Scientist: The target is a PilZ domain-containing protein from Gammaproteobacteria: MKDQRQFLRKALHCTVSIFDENQKSVGVMADYSDTGIMIASYQAIAVNQTFHFSMIDLPGNSGTKRSGRIEVQSAWCDKINTTQFGTGFRLLKADDSAKQMFQSYDAAQ

The starting nanobody is: DVQLQASGGGSVQAGGSLRLSCVASQNIDRFVGLGWYRQVPGSQRERVALISAISTKYAGSVEGRFTISRDNAKNSIYLQMNNLKPEDSAVYYCRADLRRDYWGQGTQVTVSS

Backbone model:
Amino acid sequence: MKDQRQFLRKALHCTVSIFDENQKSVGVMADYSDTGIMIASYQAIAVNQTFHFSMIDLPGNSGTKRSGRIEVQSAWCDKINTTQFGTGFRLLKADDSAKQMFQSYDAAQ
Amino acid sequence: DVQLQASGGGSVQAGGSLRLSCVASQNIDRFVGLGWYRQVPGSQRERVALISAISTKYAGSVEGRFTISRDNAKNSIYLQMNNLKPEDSAVYYCRADLRRDYWGQGTQVTVSS
């Protein structure tokens, strides 16, 4: 049981906002795993396309927002409630800041 | 729900080859993560190989010896394992990451020296 947790989809303990290359809000990260992320958004996202997003959070009581860049590919998009879509993305690349952010989310588990 | 059926394991001598298969109960194009993992008793499960429509990734210990491939028409992925070593002995699992993790039941690979 303990050995398999590293591959489970995991919830987040802080809000992680997602922005596109034009600094427009896309949505929030709903969960993540070793292979990808899920973003909740008010608009559908086209599938099988590559995106470059910024992740922004304010973890704990640091007082300073963190920002990391990721390259992702959409795999699926479905309505998850009456107003929102969920989109699953394959994580293709993450910069060092994004990697550190994911590592901190793992530690908070 | 996604169901995964892994097969193709067995016993071989070091230097030998095996081909693993995993059949999914649905189209594999939607999976966020799809690939092969392995586990030796008493150790953590480790990622061996991943595949998507545009890329493959391998653990360093198997790169150059193992090849992951897919057949969308059969909702299947494969792991061709060449030049097998005793340290490759493990239970091999296929995994699909969609909204949650789905795991096959595993197939034993035993490599004797």
């Amino acid at each position: 049981m303990k050995d398999q947790r590293q591959f489970l989809r995991k919830a987040l303990h802080c809000t992680v906002s997602i922005f596109d290359e034009n600094q427009k809000s896309v949505g929030v990260m709903a969960d993540y795993s070793d292979t990808g992320i899920m973003i909740a958004s008010y608009q559908a996202i086209a599938v099988n396309q590559t995106f470059h997003f910024s992740m922004i959070d304010l973890p704990g009581n640091s007082g300073t927002k963190r920002s990391g860049r990721i390259e992702v590919q959409s795999a699926w998009c479905d309505k998850i409630n009456t107003t929102q879509f969920g989109t699953g993305f394959r994580l293709l690349k993450a910069d060092d800041s994004a990697k550190q952010m994911f590592q901190s989310y793992d530690a908070a588990q | 729900d996604v169901q995964l059926q892994a097969s193709g394991g067995g016993s071989v001598q070091a230097g030998g080859s095996l081909r693993l298969s995993c059949v999914a109960s649905q189209n594999i194009d939607r999976f966020v993560g799809l690939g092969w993992y392995r586990q030796v008793p008493g150790s953590q499960r480790e990622r061996v190989a991943l595949i998507s429509a545009i890329s493959t990734k391998y653990a360093g210990s198997v790169e150059g010896r193992f090849t992951i491939s897919r057949d969308n028409a059969k909702n299947s992925i494969y792991l061709q394992m060449n030049n097998l070593k005793p340290e490759d002995s493990a239970v091999y699992y296929c995994r699909a990451d969609l909204r949650r993790d789905y795991w096959g039941q595993g197939t034993q690979v035993t490599v004797s020296s």

Where do they meet?

Colleague: Across the target's loop from Gln4 to Arg9, its Asp34–Thr35 turn, and strands carrying Trp76, Asp78 and Arg90. Numbering is sequential along each chain, without an antibody scheme. Every structure and effect here is computed, and none has experimental confirmation. Each mutant is compared with the template, the best design so far.

Scientist: Can I make R95K without losing binding?

Colleague: No, predicted binding drops sharply. In CDR3, Arg95 packs on target Phe7, hydrogen-bonds to its backbone and forms a salt bridge with target Asp34. Lysine keeps the charge but yields no reliable complex, so arginine's broad, branched tip probably matters.

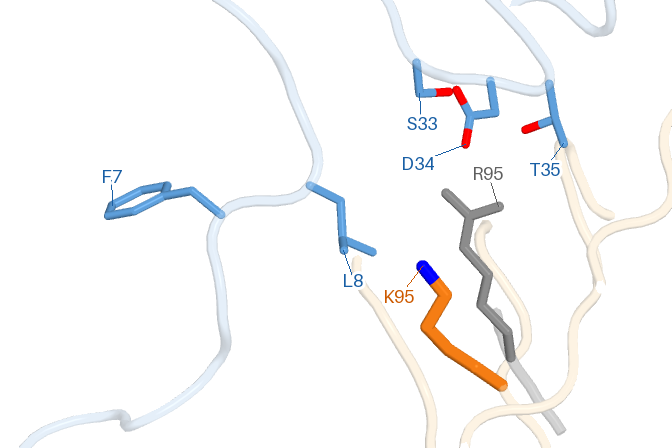
R95K near target Phe7 and Asp34, with the old side chain gray, the new one orange and target residues blue. Throughout, dashed lines are the polar contacts of just the one model drawn; the text follows the consensus of the predictions, so the two can differ.

Scientist: Is D97Y a stronger binder or a weaker one?

Colleague: Much weaker, the prediction says. CDR3's Asp97 pairs with target Arg9 and hydrogen-bonds to target Ser33 and Thr35. Tyrosine leaves the binding mode uncertain, plausibly because a bulky neutral ring cannot replace that compact charged group.

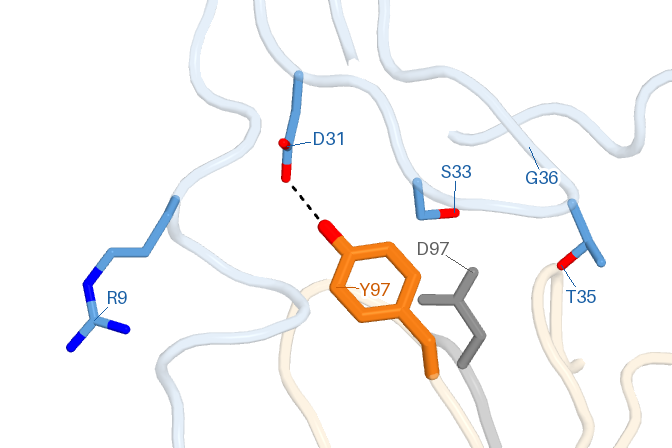
D97Y beside target Arg9, Ser33 and Thr35.

Scientist: Is F31S a gain or a loss?

Colleague: A large predicted loss, with no dependable docking. Phe31 in CDR1 makes only a backbone hydrogen bond with target Arg90, so the contacts don't explain it. Perhaps the ring supports the loop's shape.

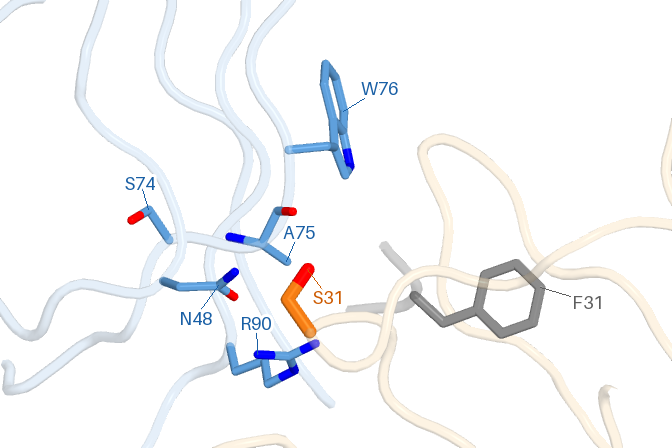
F31S overlaid on the template's pose, near target Trp76 and Arg90.

Scientist: Does I54T/S55L make the binder less sticky?

Colleague: No, it is modelled as stickier and becomes the template. In CDR2, Ile54 packs on target Gln73 and Leu92, while Ser55 has no steady partner. Afterward Thr54 lets go and Leu55 packs on Leu92, a natural hydrophobic pairing. Binder Val32 and Ser52 also gain packing on target Thr35, while the framework loses some on target Gln4 and Phe7. Neither mutation can take sole credit.

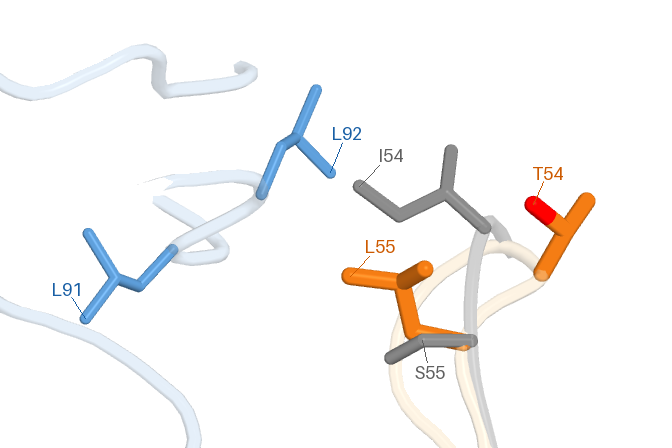
I54T/S55L near target Leu91 and Leu92, with the old binder laid onto the new pose.

Scientist: Is S52R an improvement?

Colleague: No, it is a big step backward in the prediction. CDR2's small Ser52 rests against target Thr35. Arginine gives no trustworthy arrangement, perhaps from crowding or repulsion by nearby target Arg90.

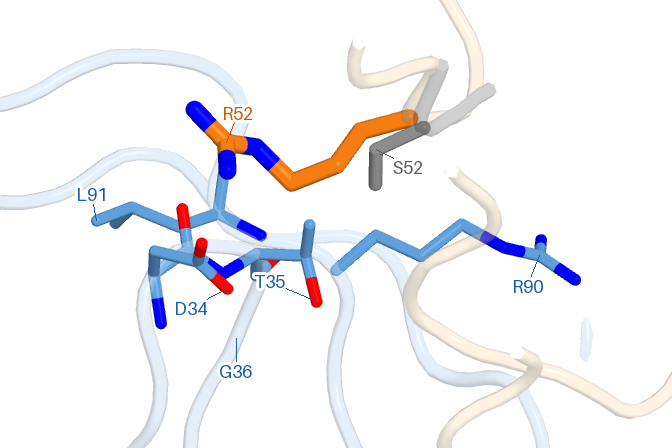
S52R overlaid on the template's pose, near target Thr35 and Arg90.

Scientist: Is V32N/D101W safe for binding?

Colleague: No, expect a steep drop. CDR1's Val32 packs against target Thr35, Gly88, Phe89 and Arg90, and CDR3's Asp101 hydrogen-bonds to the backbone of target Leu8 and Arg9. The mutant has no convincing placement. Either burying a polar amide or adding a large ring could be responsible.

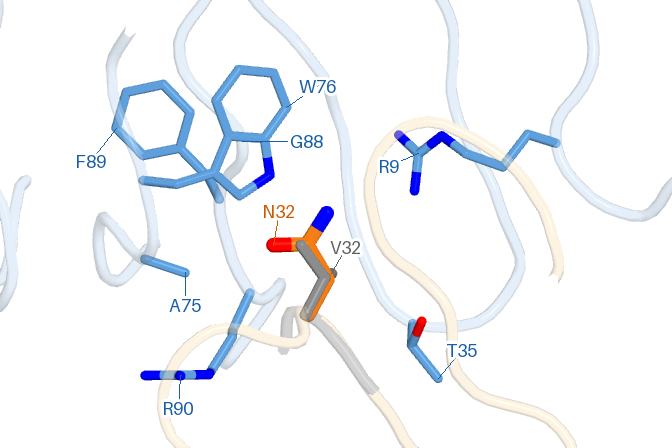
The V32N mutation overlaid on the template's pose, near target Thr35, Phe89 and Arg90.

Scientist: Stronger or weaker with G33F/L50V/L98W?

Colleague: Far weaker, as modelled, and the docking is unresolved. Binder Gly33 grazes target Thr35, CDR2's Leu50 packs on it, and CDR3's Leu98 lies on target Trp76. Two larger rings may crowd the site while valine shortens a contact, but these effects can't be separated.

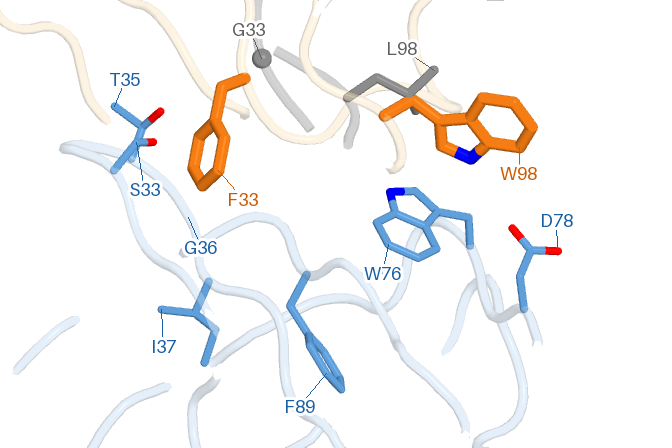
G33F and L98W near target Thr35 and Trp76.

Scientist: Would you call G33T/S52Q/R99K a gain or a loss?

Colleague: A heavy computed loss, without a credible complex. It enlarges two small residues beside target Thr35 and replaces CDR3's Arg99, which packs on target Trp76 and pairs with Asp78. Crowding or poorer packing by lysine could each contribute.

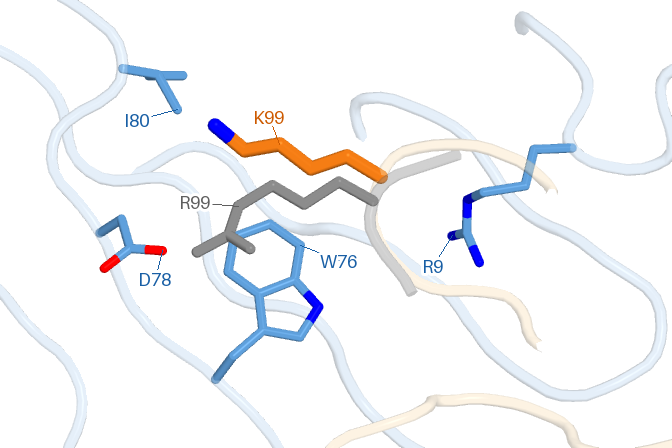
The R99K mutation overlaid on the template's pose, near target Trp76 and Asp78.

Scientist: Does L98F reduce stickiness?

Colleague: No, predicted stickiness rises, and this becomes the template. Phe98 packs on target Trp76 as leucine does and adds backbone hydrogen bonds with target Arg9 and Trp76. Binder Asp97 loses packing on Arg9 but keeps its salt bridge. An aromatic partner for the tryptophan may seat the loop better.

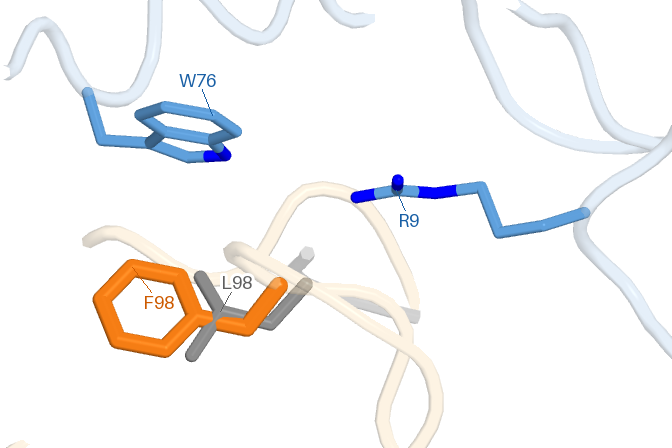
L98F beside target Arg9 and Trp76.

Scientist: Does S52G improve on that?

Colleague: No, it is a predicted step backward. Glycine gives up serine's packing on target Thr35, and a new hydrogen bond from framework Trp103 to the backbone of target Gln6 apparently doesn't compensate. Together with S52R, this suggests the position needs a side chain, but a small one.

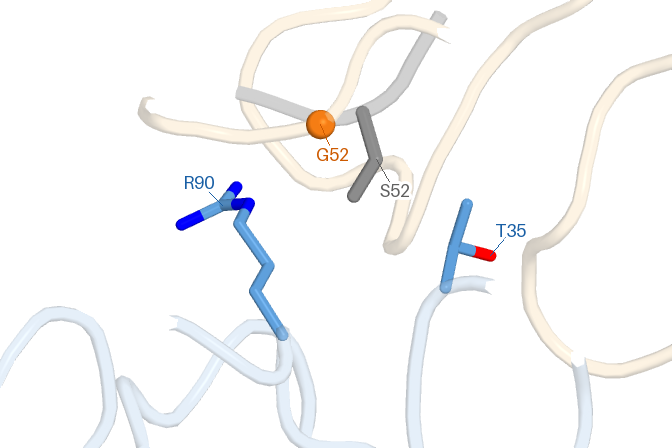
S52G near target Thr35 and Arg90.

Scientist: Can I use K57R/R100L/D101I and keep binding?

Colleague: Yes, predicted binding improves, making this the template. In CDR2, Lys57 only brushes target Asp34, whereas Arg57 hydrogen-bonds to its backbone. In CDR3, Arg100 skims target Arg9, whereas Leu100 packs on target Gln6 and Leu8. Ile101 trades aspartate's hydrogen bond to the Arg9 backbone for a backbone-to-backbone bond with target Phe7, and packs on Phe7 and Arg9. Binder Tyr102 and Trp103 gain packing too. Nonpolar side chains seem to suit this loop, though the credit belongs to the set.

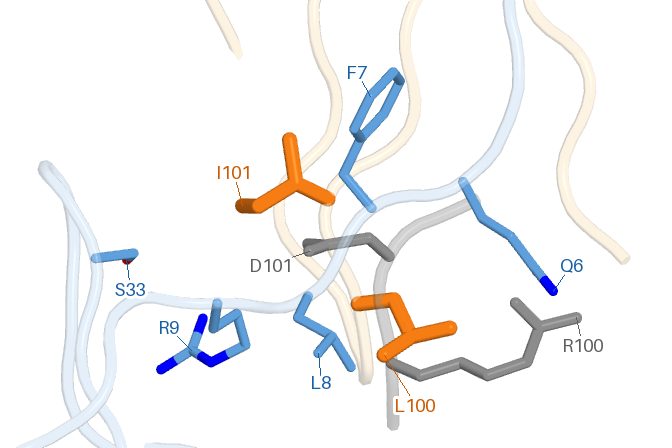
R100L and D101I along target Gln6, Phe7, Leu8 and Arg9.

Scientist: Which describes V32I/G33Q, stronger or weaker?

Colleague: Much weaker by prediction, with no settled binding mode. Both mutations add bulk in CDR1, where Val32 already meets target Thr35 and the Gly88–Arg90 strand, and Gly33 sits beside Thr35. Space may be tight, though either mutation could be the cause.

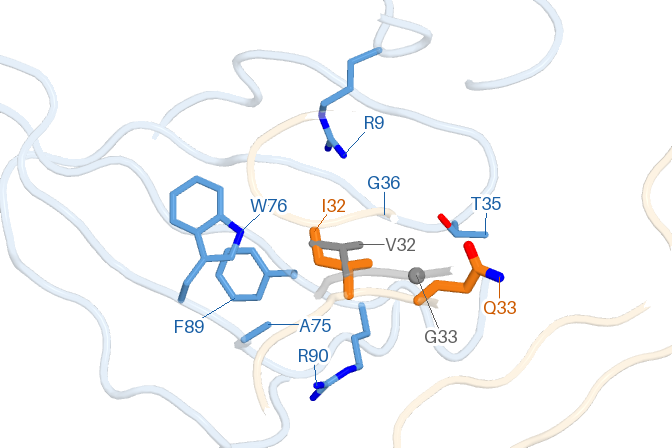
V32I/G33Q near target Thr35, Phe89 and Arg90.

Scientist: And D29I, gain or loss?

Colleague: A computed loss. This CDR1 position keeps its backbone hydrogen bond with target Arg90, while binder Ile101 loses packing on target Phe7. The local contacts don't explain it, though aspartate's charge may suit the nearby arginine.

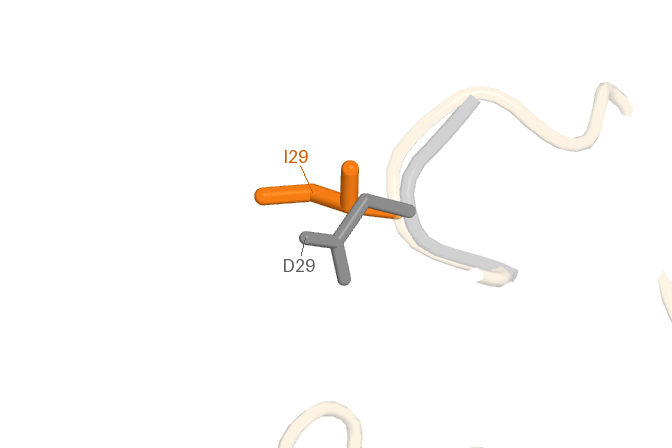
D29I, with no target residue close enough to be drawn.

Scientist: Is the binder less sticky with R30Q/G33N?

Colleague: Yes, far less in the prediction, and its placement becomes unreliable. CDR1's Arg30 now only grazes target Ala75, Trp76 and Arg90, and Gly33 only grazes Thr35. Such light contacts explain little, so loop shape may be involved.

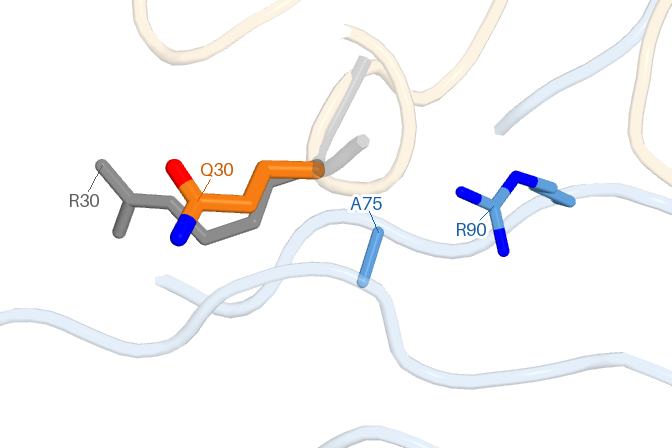
The R30Q mutation near target Ala75 and Arg90.

Scientist: Is V32Q/D97Y/L100A better than the template?

Colleague: No, it is predicted to be far worse, with no clear docking. It puts a polar group at Val32's packing site, removes Asp97's acid and trims Leu100, which packs on target Gln6 and Leu8. D97Y is damaging alone in the starting design, so it may be enough here.

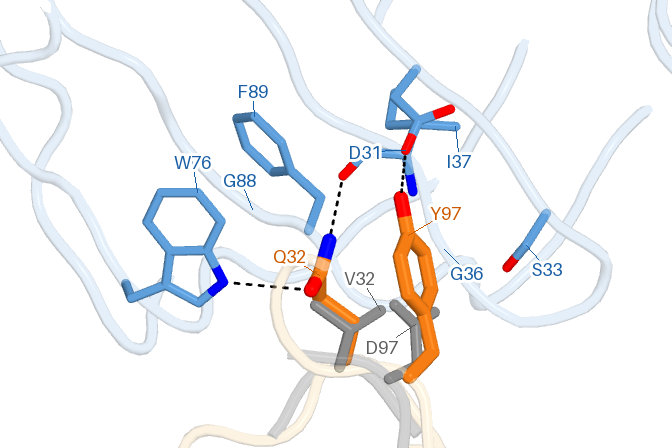
V32Q and D97Y near target Ser33, Trp76 and Phe89.

Scientist: Can I make R57K/L100R/I101T without a penalty?

Colleague: No, expected binding falls a long way. Lys57 loses the hydrogen bond to target Asp34, and Arg100 and Thr101 merely skim the target loop that leucine and isoleucine pack against. Binder Asp97 also loses its salt bridge to target Arg9, and Tyr102 its packing on Gln6. This supports keeping the earlier trio together.

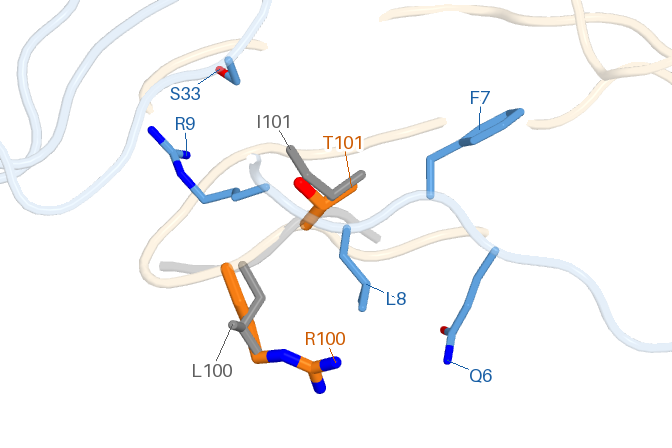
L100R and I101T along target Phe7, Leu8 and Arg9.

Scientist: Is R30E stronger or weaker?

Colleague: Much weaker in the model, with no reliable complex. Arg30's faint contacts don't account for that. It pairs with target Asp78 in the starting design, so reversing its charge might introduce repulsion.

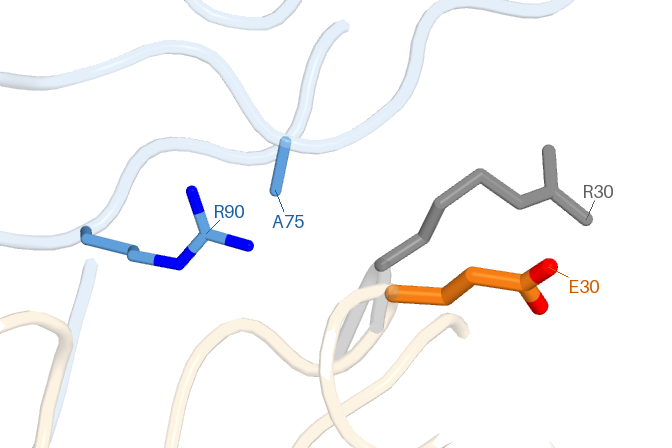
R30E near target Ala75 and Arg90.

Scientist: Which design comes out best overall?

Colleague: The one carrying I54T/S55L/K57R/L98F/R100L/D101I, predicted to bind far better than the start, with a confidently modelled interface: DVQLQASGGGSVQAGGSLRLSCVASQNIDRFVGLGWYRQVPGSQRERVALISATLTRYAGSVEGRFTISRDNAKNSIYLQMNNLKPEDSAVYYCRADFRLIYWGQGTQVTVSS

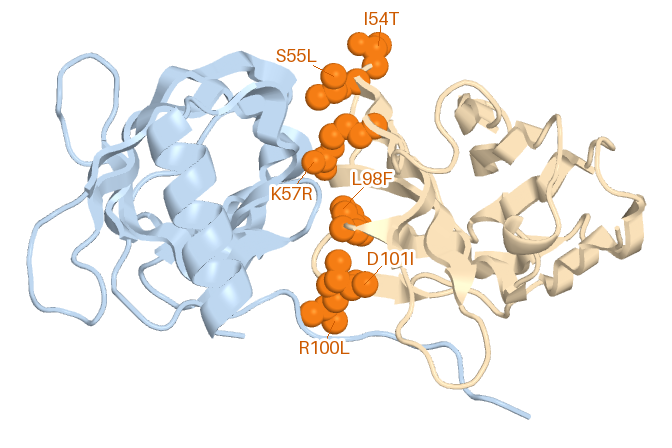
The final complex, with the target pale blue, the binder pale orange and side chains that differ from the start as orange spheres.

Scientist: So what does this target want?

Colleague: The predictions favor a CDR3 with Asp97 facing target Arg9, Ser33 and Thr35, aromatic Phe98 on target Trp76, and Arg99 paired with target Asp78. They also favor nonpolar Leu100 and Ile101 along the target's Gln6–Arg9 loop and Leu55 on target Leu92, though these arrive in combinations. Binder Tyr37, Arg47 and Arg57 supply polar partners for target Asp34, while compact Val32 and Ser52 pack around target Thr35.

They favor keeping binder Asp29, Arg30, Phe31 and Arg95, even where the final contacts don't show why. They disfavor tyrosine at 97 and both arginine and glycine at 52. Every mutant that replaces binder Val32 or Gly33 also fares badly, but always alongside other mutations, so avoiding changes there is only a precaution.